Client: The target is interleukin-6 from Macaca thibetana: APVLPGEDSKDVAAPHSQPLTSSERIDKHIRYILDGISALRKETCNRSNMCESSKEALAENNLNLPKMAEKDGCFQSGFNEDTCLVKIITGLLEFEVYLEYLQNRFESSEEQARAVQMSTKALIQFLQKKAKNLDAITTPEPTTNASLLTKLQAQNQWLQDMTTHLILRSFKEFLQSSLRALRQM

The starting design is a 66-residue minibinder: SEEDEEARREFLREAVVVLSSARSIEELRRLLKAFYRFFSAVNGSELVRRAFRNTLRAIDAYAAAQ

Modelled complex:
């Protein structure tokens, strides 16, 4: 069978001659995070029966989880690379307090929750280097994040399990939208 | 409609606050039902009714996993 460039060259002693582009690395990075999210969602599904609610009205709540909208420039309609990249970075920064909350929510998947958090921090730094308009990026205030984290941790057990589920679902959707948008760049 | 969607979001936001005081799954159900009756008398809509049913279903599914 013919060997395609960059694929299946198992008898070649020479190292791979073309490093991944910045775009390809970001793509693989996001997919790695999405795989981690999938593993975490499996634990919440198994422990709390929060698996299959595509109709879950609880997705609308007072958590203010980041969400893509038409005005953000990430959809095919009205696409704007600079506006979209600002939204992606800003959204990821807003998720960080919620990823910190997740660090206390898993028993068998603690390492995966940490990997998701650390990989997200690295992704933010990669994307910040790509952005032309860093001044437009708003970083959440540390005191606001600390208050939110305390409030989330004070919830009863059902609300904490629901919060975990909602964070993971929202982060997955945000990353999927981000991945589609980044592929258009 | 946007008014109905805003009512749905308000219902869910306030339900989370009400349910935060629950000390058991039985209290979750009771508080949610009482809140829905109050809320729907003022801000009722089909979307609010669906949000109530979906939330109650989620509580029941959670209870079954416990």
């Amino acid at each position: 069978a013919p060997v395609l460039p960059g694929e299946d060259s198992k008898d070649v002693a020479a190292p791979h001659s073309q490093p991944l582009t910045s775009s390809e690395r970001i793509d693989k990075h996001i997919r790695y995070i999405l795989d981690g999210i999938s593993a975490l969602r499996k634990e919440t599904c198994n422990r709390s029966n929060m698996c299959e609610s595509s109709k879950e009205a609880l997705a609308e709540n007072n958590l203010n989880l980041p969400k893509m909208a038409e005005k953000d420039g990430c959809f095919q309609s009205g696409f704007n690379e600079d506006t979209c990249l600002v939204k992606i970075i800003t959204g990821l920064l807003e998720f960080e307090v919620y990823l910190e909350y997740l660090q206390n929510r898993f028993e068998s998947s603690e390492e995966q929750a940490r990997a998701v958090q650390m990989s997200t921090k690295a992704l933010i730094q990669f994307l910040q280097k790509k952005a032309k308009n860093l001044d437009a990026i708003t970083t959440p205030e540390p005191t606001t994040n600390a208050s939110l984290l305390t409030k989330l941790q004070a919830q009863n057990q059902w609300l904490q399990d629901m919060t975990t589920h909602l964070i993971l679902r929202s982060f997955k959707e945000f990353l999927q939208s981000s991945l589609r948008a980044l592929r258009q760049m | 409609s946007e008014e109905d969607e805003e009512a749905r979001r308000e219902f869910l936001r306030e339900a989370v606050v009400v349910l935060s005081s629950a000390r058991s799954i039985e209290e979750l159900r009771r508080l949610l039902k009482a809140f829905y009756r109050f809320f729907s008398a003022v801000n009722g809509s089909e979307l609010v009714r669906r949000a109530f049913r979906n939330t109650l279903r989620a509580i029941d599914a959670y209870a079954a996993a416990q």

How does it sit?

Consultant: All structures and binding outcomes here are computed predictions, not laboratory measurements. Binder Leu19, Leu28, Ile59 and Tyr62 gather from three helices around target Trp158. Helix 1 also meets target Glu60 and Asn62, while helix 3 reaches target Ser48, Asn49, Ala57 and Leu58.

Client: Binder Leu12 rests on target Glu60, Val16 grazes target Asn62 and Leu159, and Ala58 has no steady partner. How does the mutant with Leu12Tyr, Val16His and Ala58Gln fare against the start?

Consultant: It is predicted to fare better and becomes the parent sequence. Tyr12 lies along target Glu56 to Leu58, hydrogen-bonding to Glu56. His16 covers target Leu58, Ala59 and Leu159 and hydrogen-bonds to Asn62. Binder Gln58 makes only glancing contacts. Larger side chains probably cover this loop better, though no swap can take sole credit.

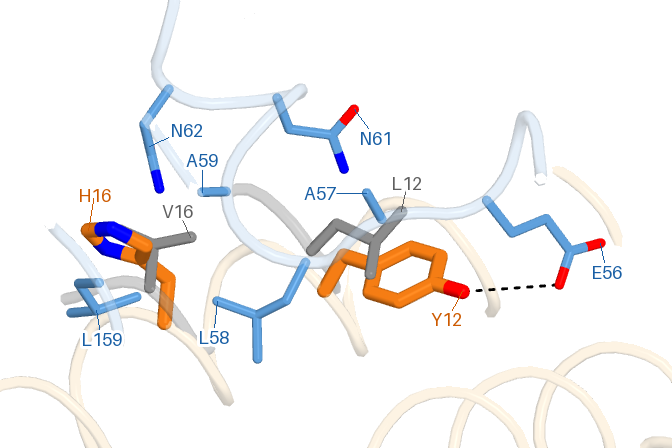
Val16His and Leu12Tyr (old side chains gray, new orange) near target Glu56, Leu58 and Asn62 (blue). Only one of the repeated predictions is pictured each time, with dashes for its possible hydrogen bonds; the text counts only contacts that most of the models share.

Client: Binder Arg8 grazes target Glu56, Leu19 presses on target Leu58 and Trp158, and Thr55 brushes that pair. Does combining Arg8His, Leu19Ile and Thr55Tyr outperform the parent sequence?

Consultant: No, it is predicted to underperform by far. His8 hydrogen-bonds to target Glu56, Ile19 adds target Leu159, and Tyr55 meets target Glu56 and Leu58. Binder His16 loses target Leu58 and Ala59, so the new shapes may disturb the loop's fit.

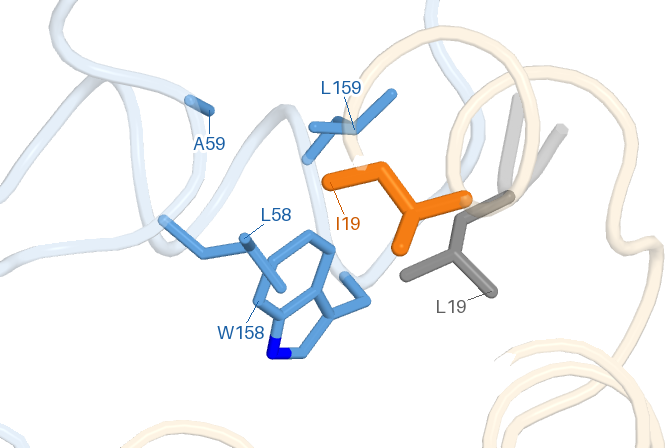
Leu19Ile near target Leu58, Trp158 and Leu159.

Client: Binder Leu28 and Tyr62 touch target Trp158. Tyr62 also meets target Ser48 and Met50 and hydrogen-bonds to Asp161, while binder Arg50 has no steady partner. Do Leu28Ala, Arg50Glu and Tyr62Met raise, lower or preserve binding?

Consultant: They lower predicted binding sharply, and no reliable placement emerges. Shortening the leucine and removing the aromatic ring probably strips packing from target Trp158.

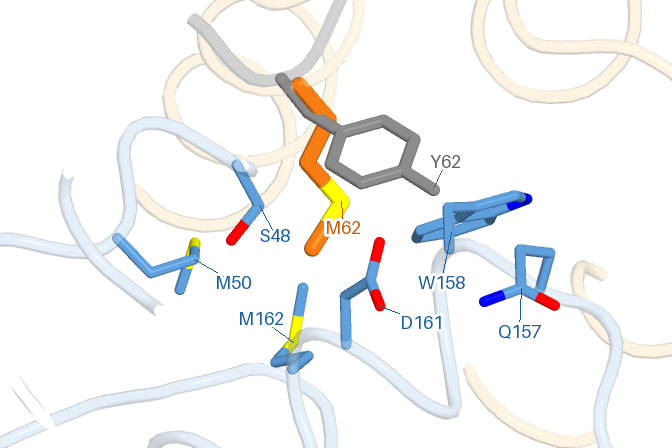
Tyr62Met near target Ser48, Met50, Trp158 and Asp161.

Client: Binder Tyr12 and His16 hydrogen-bond to target Glu56 and Asn62, and Gln58 skims the target. How do Tyr12Leu, His16Phe and Gln58Ser fare?

Consultant: Slightly worse, by prediction. Leu12 keeps target Ala57 and Leu58, Phe16 touches target Asn61, Asn62 and Leu159, and Ser58 hydrogen-bonds to target Lys55. That bond may partly offset the two lost from helix 1.

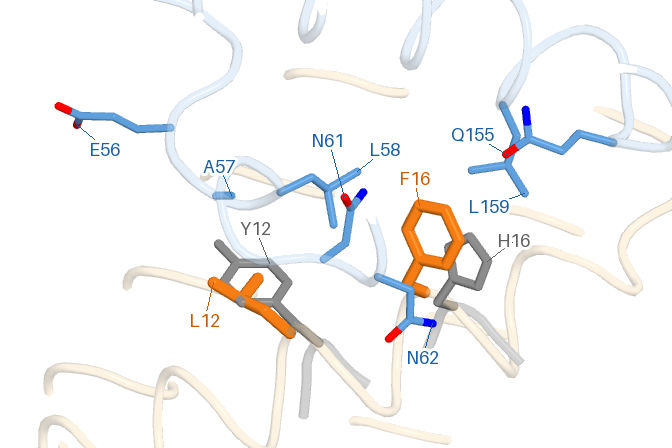
His16Phe and Tyr12Leu near target Glu56, Leu58 and Asn62.

Client: Binder His16 covers target Leu58, Ala59, Asn62 and Leu159. Does His16Leu alone outperform the parent sequence?

Consultant: No, predicted performance is on par, and histidine stays. Leucine covers the same residues without the hydrogen bond, suggesting that filling this space matters more than bonding to target Asn62.

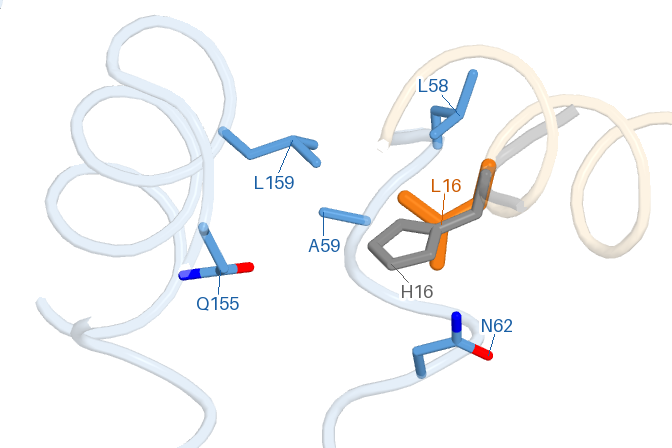
His16Leu near target Leu58, Ala59, Asn62 and Leu159.

Client: Binder Ala61 has a backbone hydrogen bond with target Asn49. Does Ala61His raise, lower or preserve binding?

Consultant: It preserves predicted binding and is not kept. The same bond forms, presumably because it needs no particular side chain.

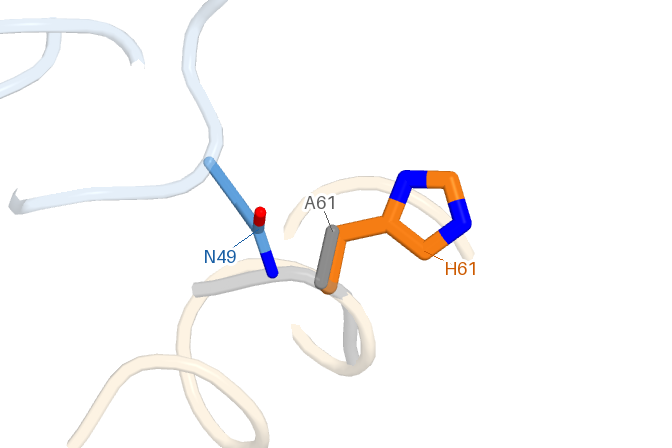
Ala61His beside target Asn49.

Client: Binder Arg9, on helix 1, only brushes target Asn61. How does Arg9Leu fare?

Consultant: It is expected to fare slightly worse. Leucine brushes the same residue, so local contacts don't explain this. Elsewhere, binder Tyr12 and Ala65 lose packing against target Glu56 and Asn49, respectively.

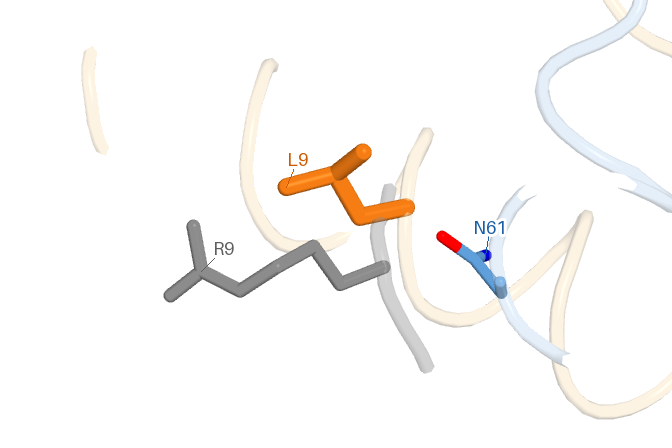
Arg9Leu beside target Asn61.

Client: Binder Ile59, on helix 3, leans on target Trp158. Does Ile59Trp outperform the parent sequence?

Consultant: No, it underperforms heavily in the prediction. Trp59 still touches target Trp158, and hydrogen bonds appear elsewhere, so the contacts offer no clear cause. The double ring may be too bulky for this cluster.

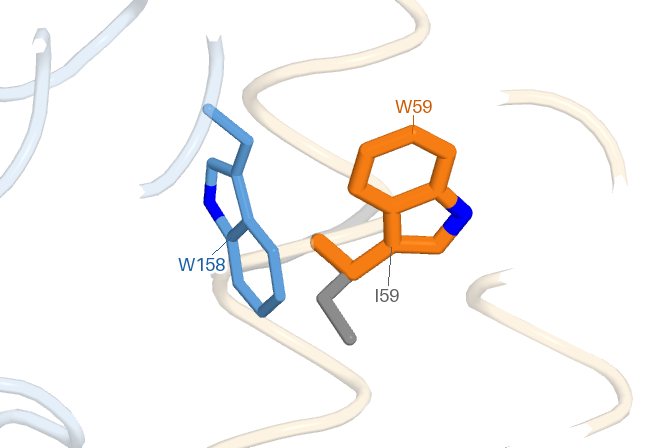
Ile59Trp beside target Trp158.

Client: Binder Leu19 and Tyr62 flank target Trp158, and Ser20 grazes target Asn156 and Leu159. What do Leu19Lys, Ser20Lys and Tyr62Gln do to binding?

Consultant: They greatly lower predicted binding, leaving the binder's position uncertain. Charged and polar side chains are probably poor replacements for the nonpolar surface around the target's tryptophan.

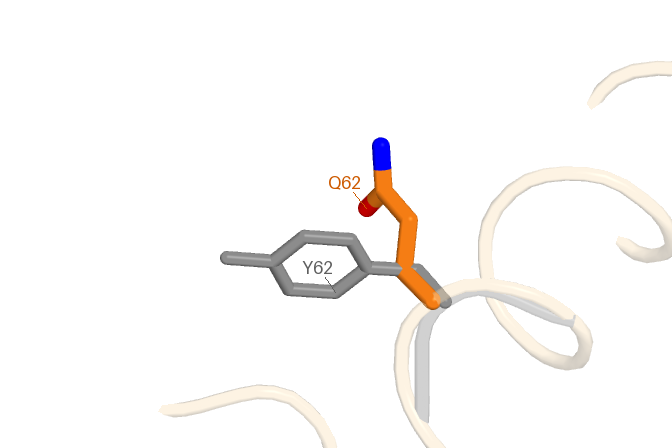
Tyr62Gln, with the old binder laid onto the new pose.

Client: Binder Arg8 skims target Glu56, Tyr62 bonds to target Asp161, and Ala65 sits against target Ser48 and Asn49. How do Arg8His, Tyr62Asp and Ala65Glu fare?

Consultant: Far worse in the prediction, with no dependable complex. Aspartate lacks the ring and may repel target Asp161, although the other swaps could contribute.

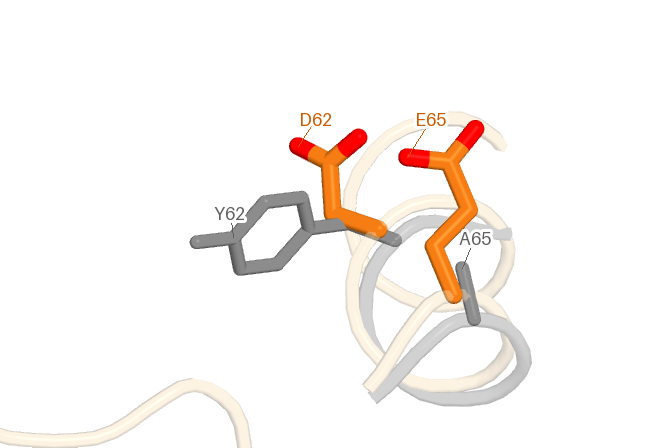
Tyr62Asp and Ala65Glu, with the old binder overlaid on the new pose.

Client: Binder Tyr12 lines target Glu56 to Leu58, while Leu28 and Ile59 touch target Trp158. Does the mutant with Tyr12Ala, Leu28Met and Ile59Trp outperform the parent sequence?

Consultant: No, it is predicted to underperform. The binder shifts, leaving Ala12 with just a backbone hydrogen bond to target Asn61. Met28 and Trp59 keep target Trp158, and Trp59 adds target Met50, Leu58 and Met162, but binder His16 loses much of its former packing. Less bulk on helix 1 and more on helix 3 may unsettle the fit.

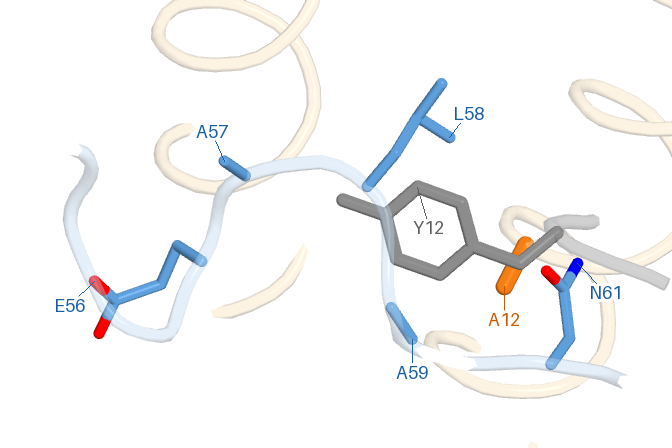
Tyr12Ala near target Glu56, Leu58 and Asn61.

Client: Binder Glu14 and Arg50 have no steady target partners, and Ala61 has its backbone bond with target Asn49. Do Glu14Gln, Arg50Glu and Ala61Arg raise, lower or preserve binding?

Consultant: They raise predicted binding, and this mutant becomes the parent sequence. Arg61 keeps the bond and also lies against target Asn49, while binder Gln58 now packs against and hydrogen-bonds to target Trp158. These contacts or the redistributed charges may help, but the swaps' effects cannot be separated.

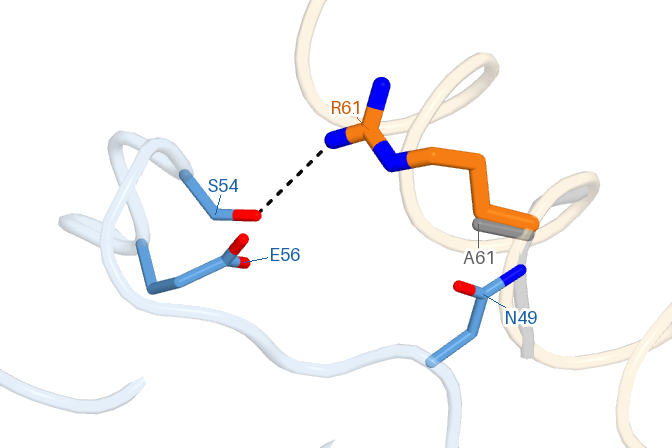
Ala61Arg near target Asn49, Ser54 and Glu56.

Client: Binder His16 now touches target Leu58, Asn62 and Leu159. How does His16Tyr fare?

Consultant: Slightly better by prediction, so it joins the parent sequence. Tyr16 keeps those contacts, adds target Ala59 and hydrogen-bonds to target Gln155. Its longer, hydroxyl-tipped side chain probably helps bridge the two target loops. Binder Arg8 also gains a salt bridge to target Glu56.

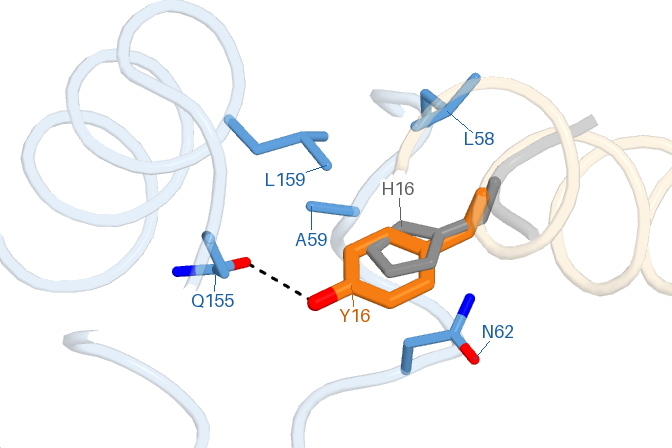
His16Tyr near target Leu58, Asn62, Gln155 and Leu159.

Client: Binder Glu46, on helix 3, makes no lasting target contact. Does Glu46Pro outperform the parent sequence?

Consultant: No, it is predicted to be on par, and glutamate stays. Proline also sits away from the interface, which may explain why this often helix-breaking residue is tolerated.

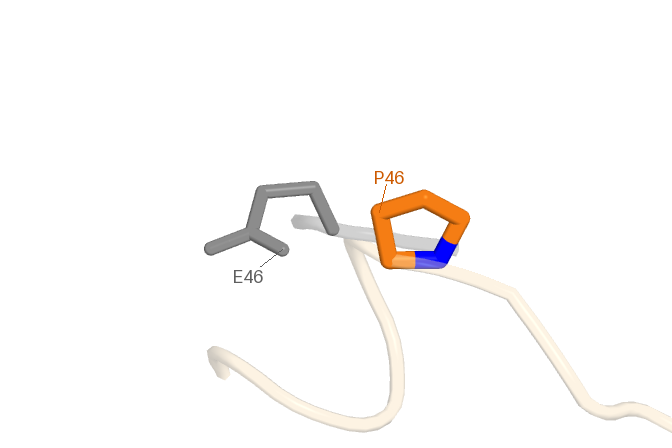
Close-up of Glu46Pro on the binder.

Client: Binder Arg13 brushes target Asn61 and Asn62, while Leu28 and Tyr62 hold target Trp158. Do Arg13Leu, Leu28Glu and Tyr62Trp raise, lower or preserve binding?

Consultant: They lower predicted binding steeply, with no trustworthy arrangement to inspect. A charge in the nonpolar cluster, or a larger ring without tyrosine's hydroxyl, could be responsible.

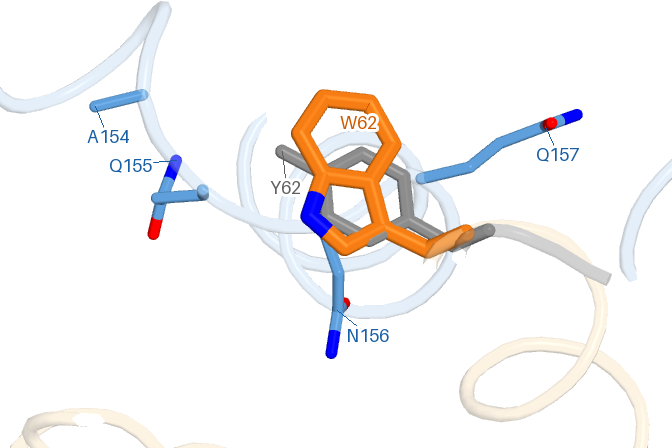
Tyr62Trp, with the old binder laid onto the new pose and target Ala154 to Gln157 drawn.

Client: Which design comes out best overall?

Consultant: The one carrying Leu12Tyr, Glu14Gln, Val16Tyr, Arg50Glu, Ala58Gln and Ala61Arg: SEEDEEARREFYRQAYVVLSSARSIEELRRLLKAFYRFFSAVNGSELVREAFRNTLRQIDRYAAAQ

It is predicted to bind far better than the start, with a confidently modelled interface.

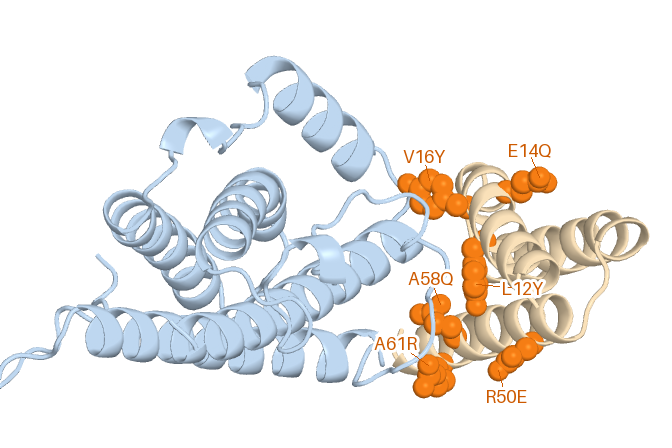
The final complex, with the target pale blue, the binder pale orange and side chains that differ from the start as orange spheres.

Client: So what does this target want from a binder?

Consultant: The predictions favor a snug nonpolar cluster around target Trp158, made of binder Leu19, Leu28, Ile59 and Tyr62, with that tyrosine also hydrogen-bonding to target Asp161. Along the target loop from Glu56 to Asn62, they favor side chains that both pack and hydrogen-bond, especially tyrosines at binder positions 12 and 16, though leucine is tolerated at 16. Binder Gln58 and Arg61 add contacts with target Trp158 and Asn49, but their individual worth is unresolved.

The predictions disfavor tryptophan at binder position 59. They also disfavor every mutant that replaces Tyr62 or alters Leu19 or Leu28, although those swaps always come with others. The safer course is to keep that cluster intact and uncharged, and to build contacts around it.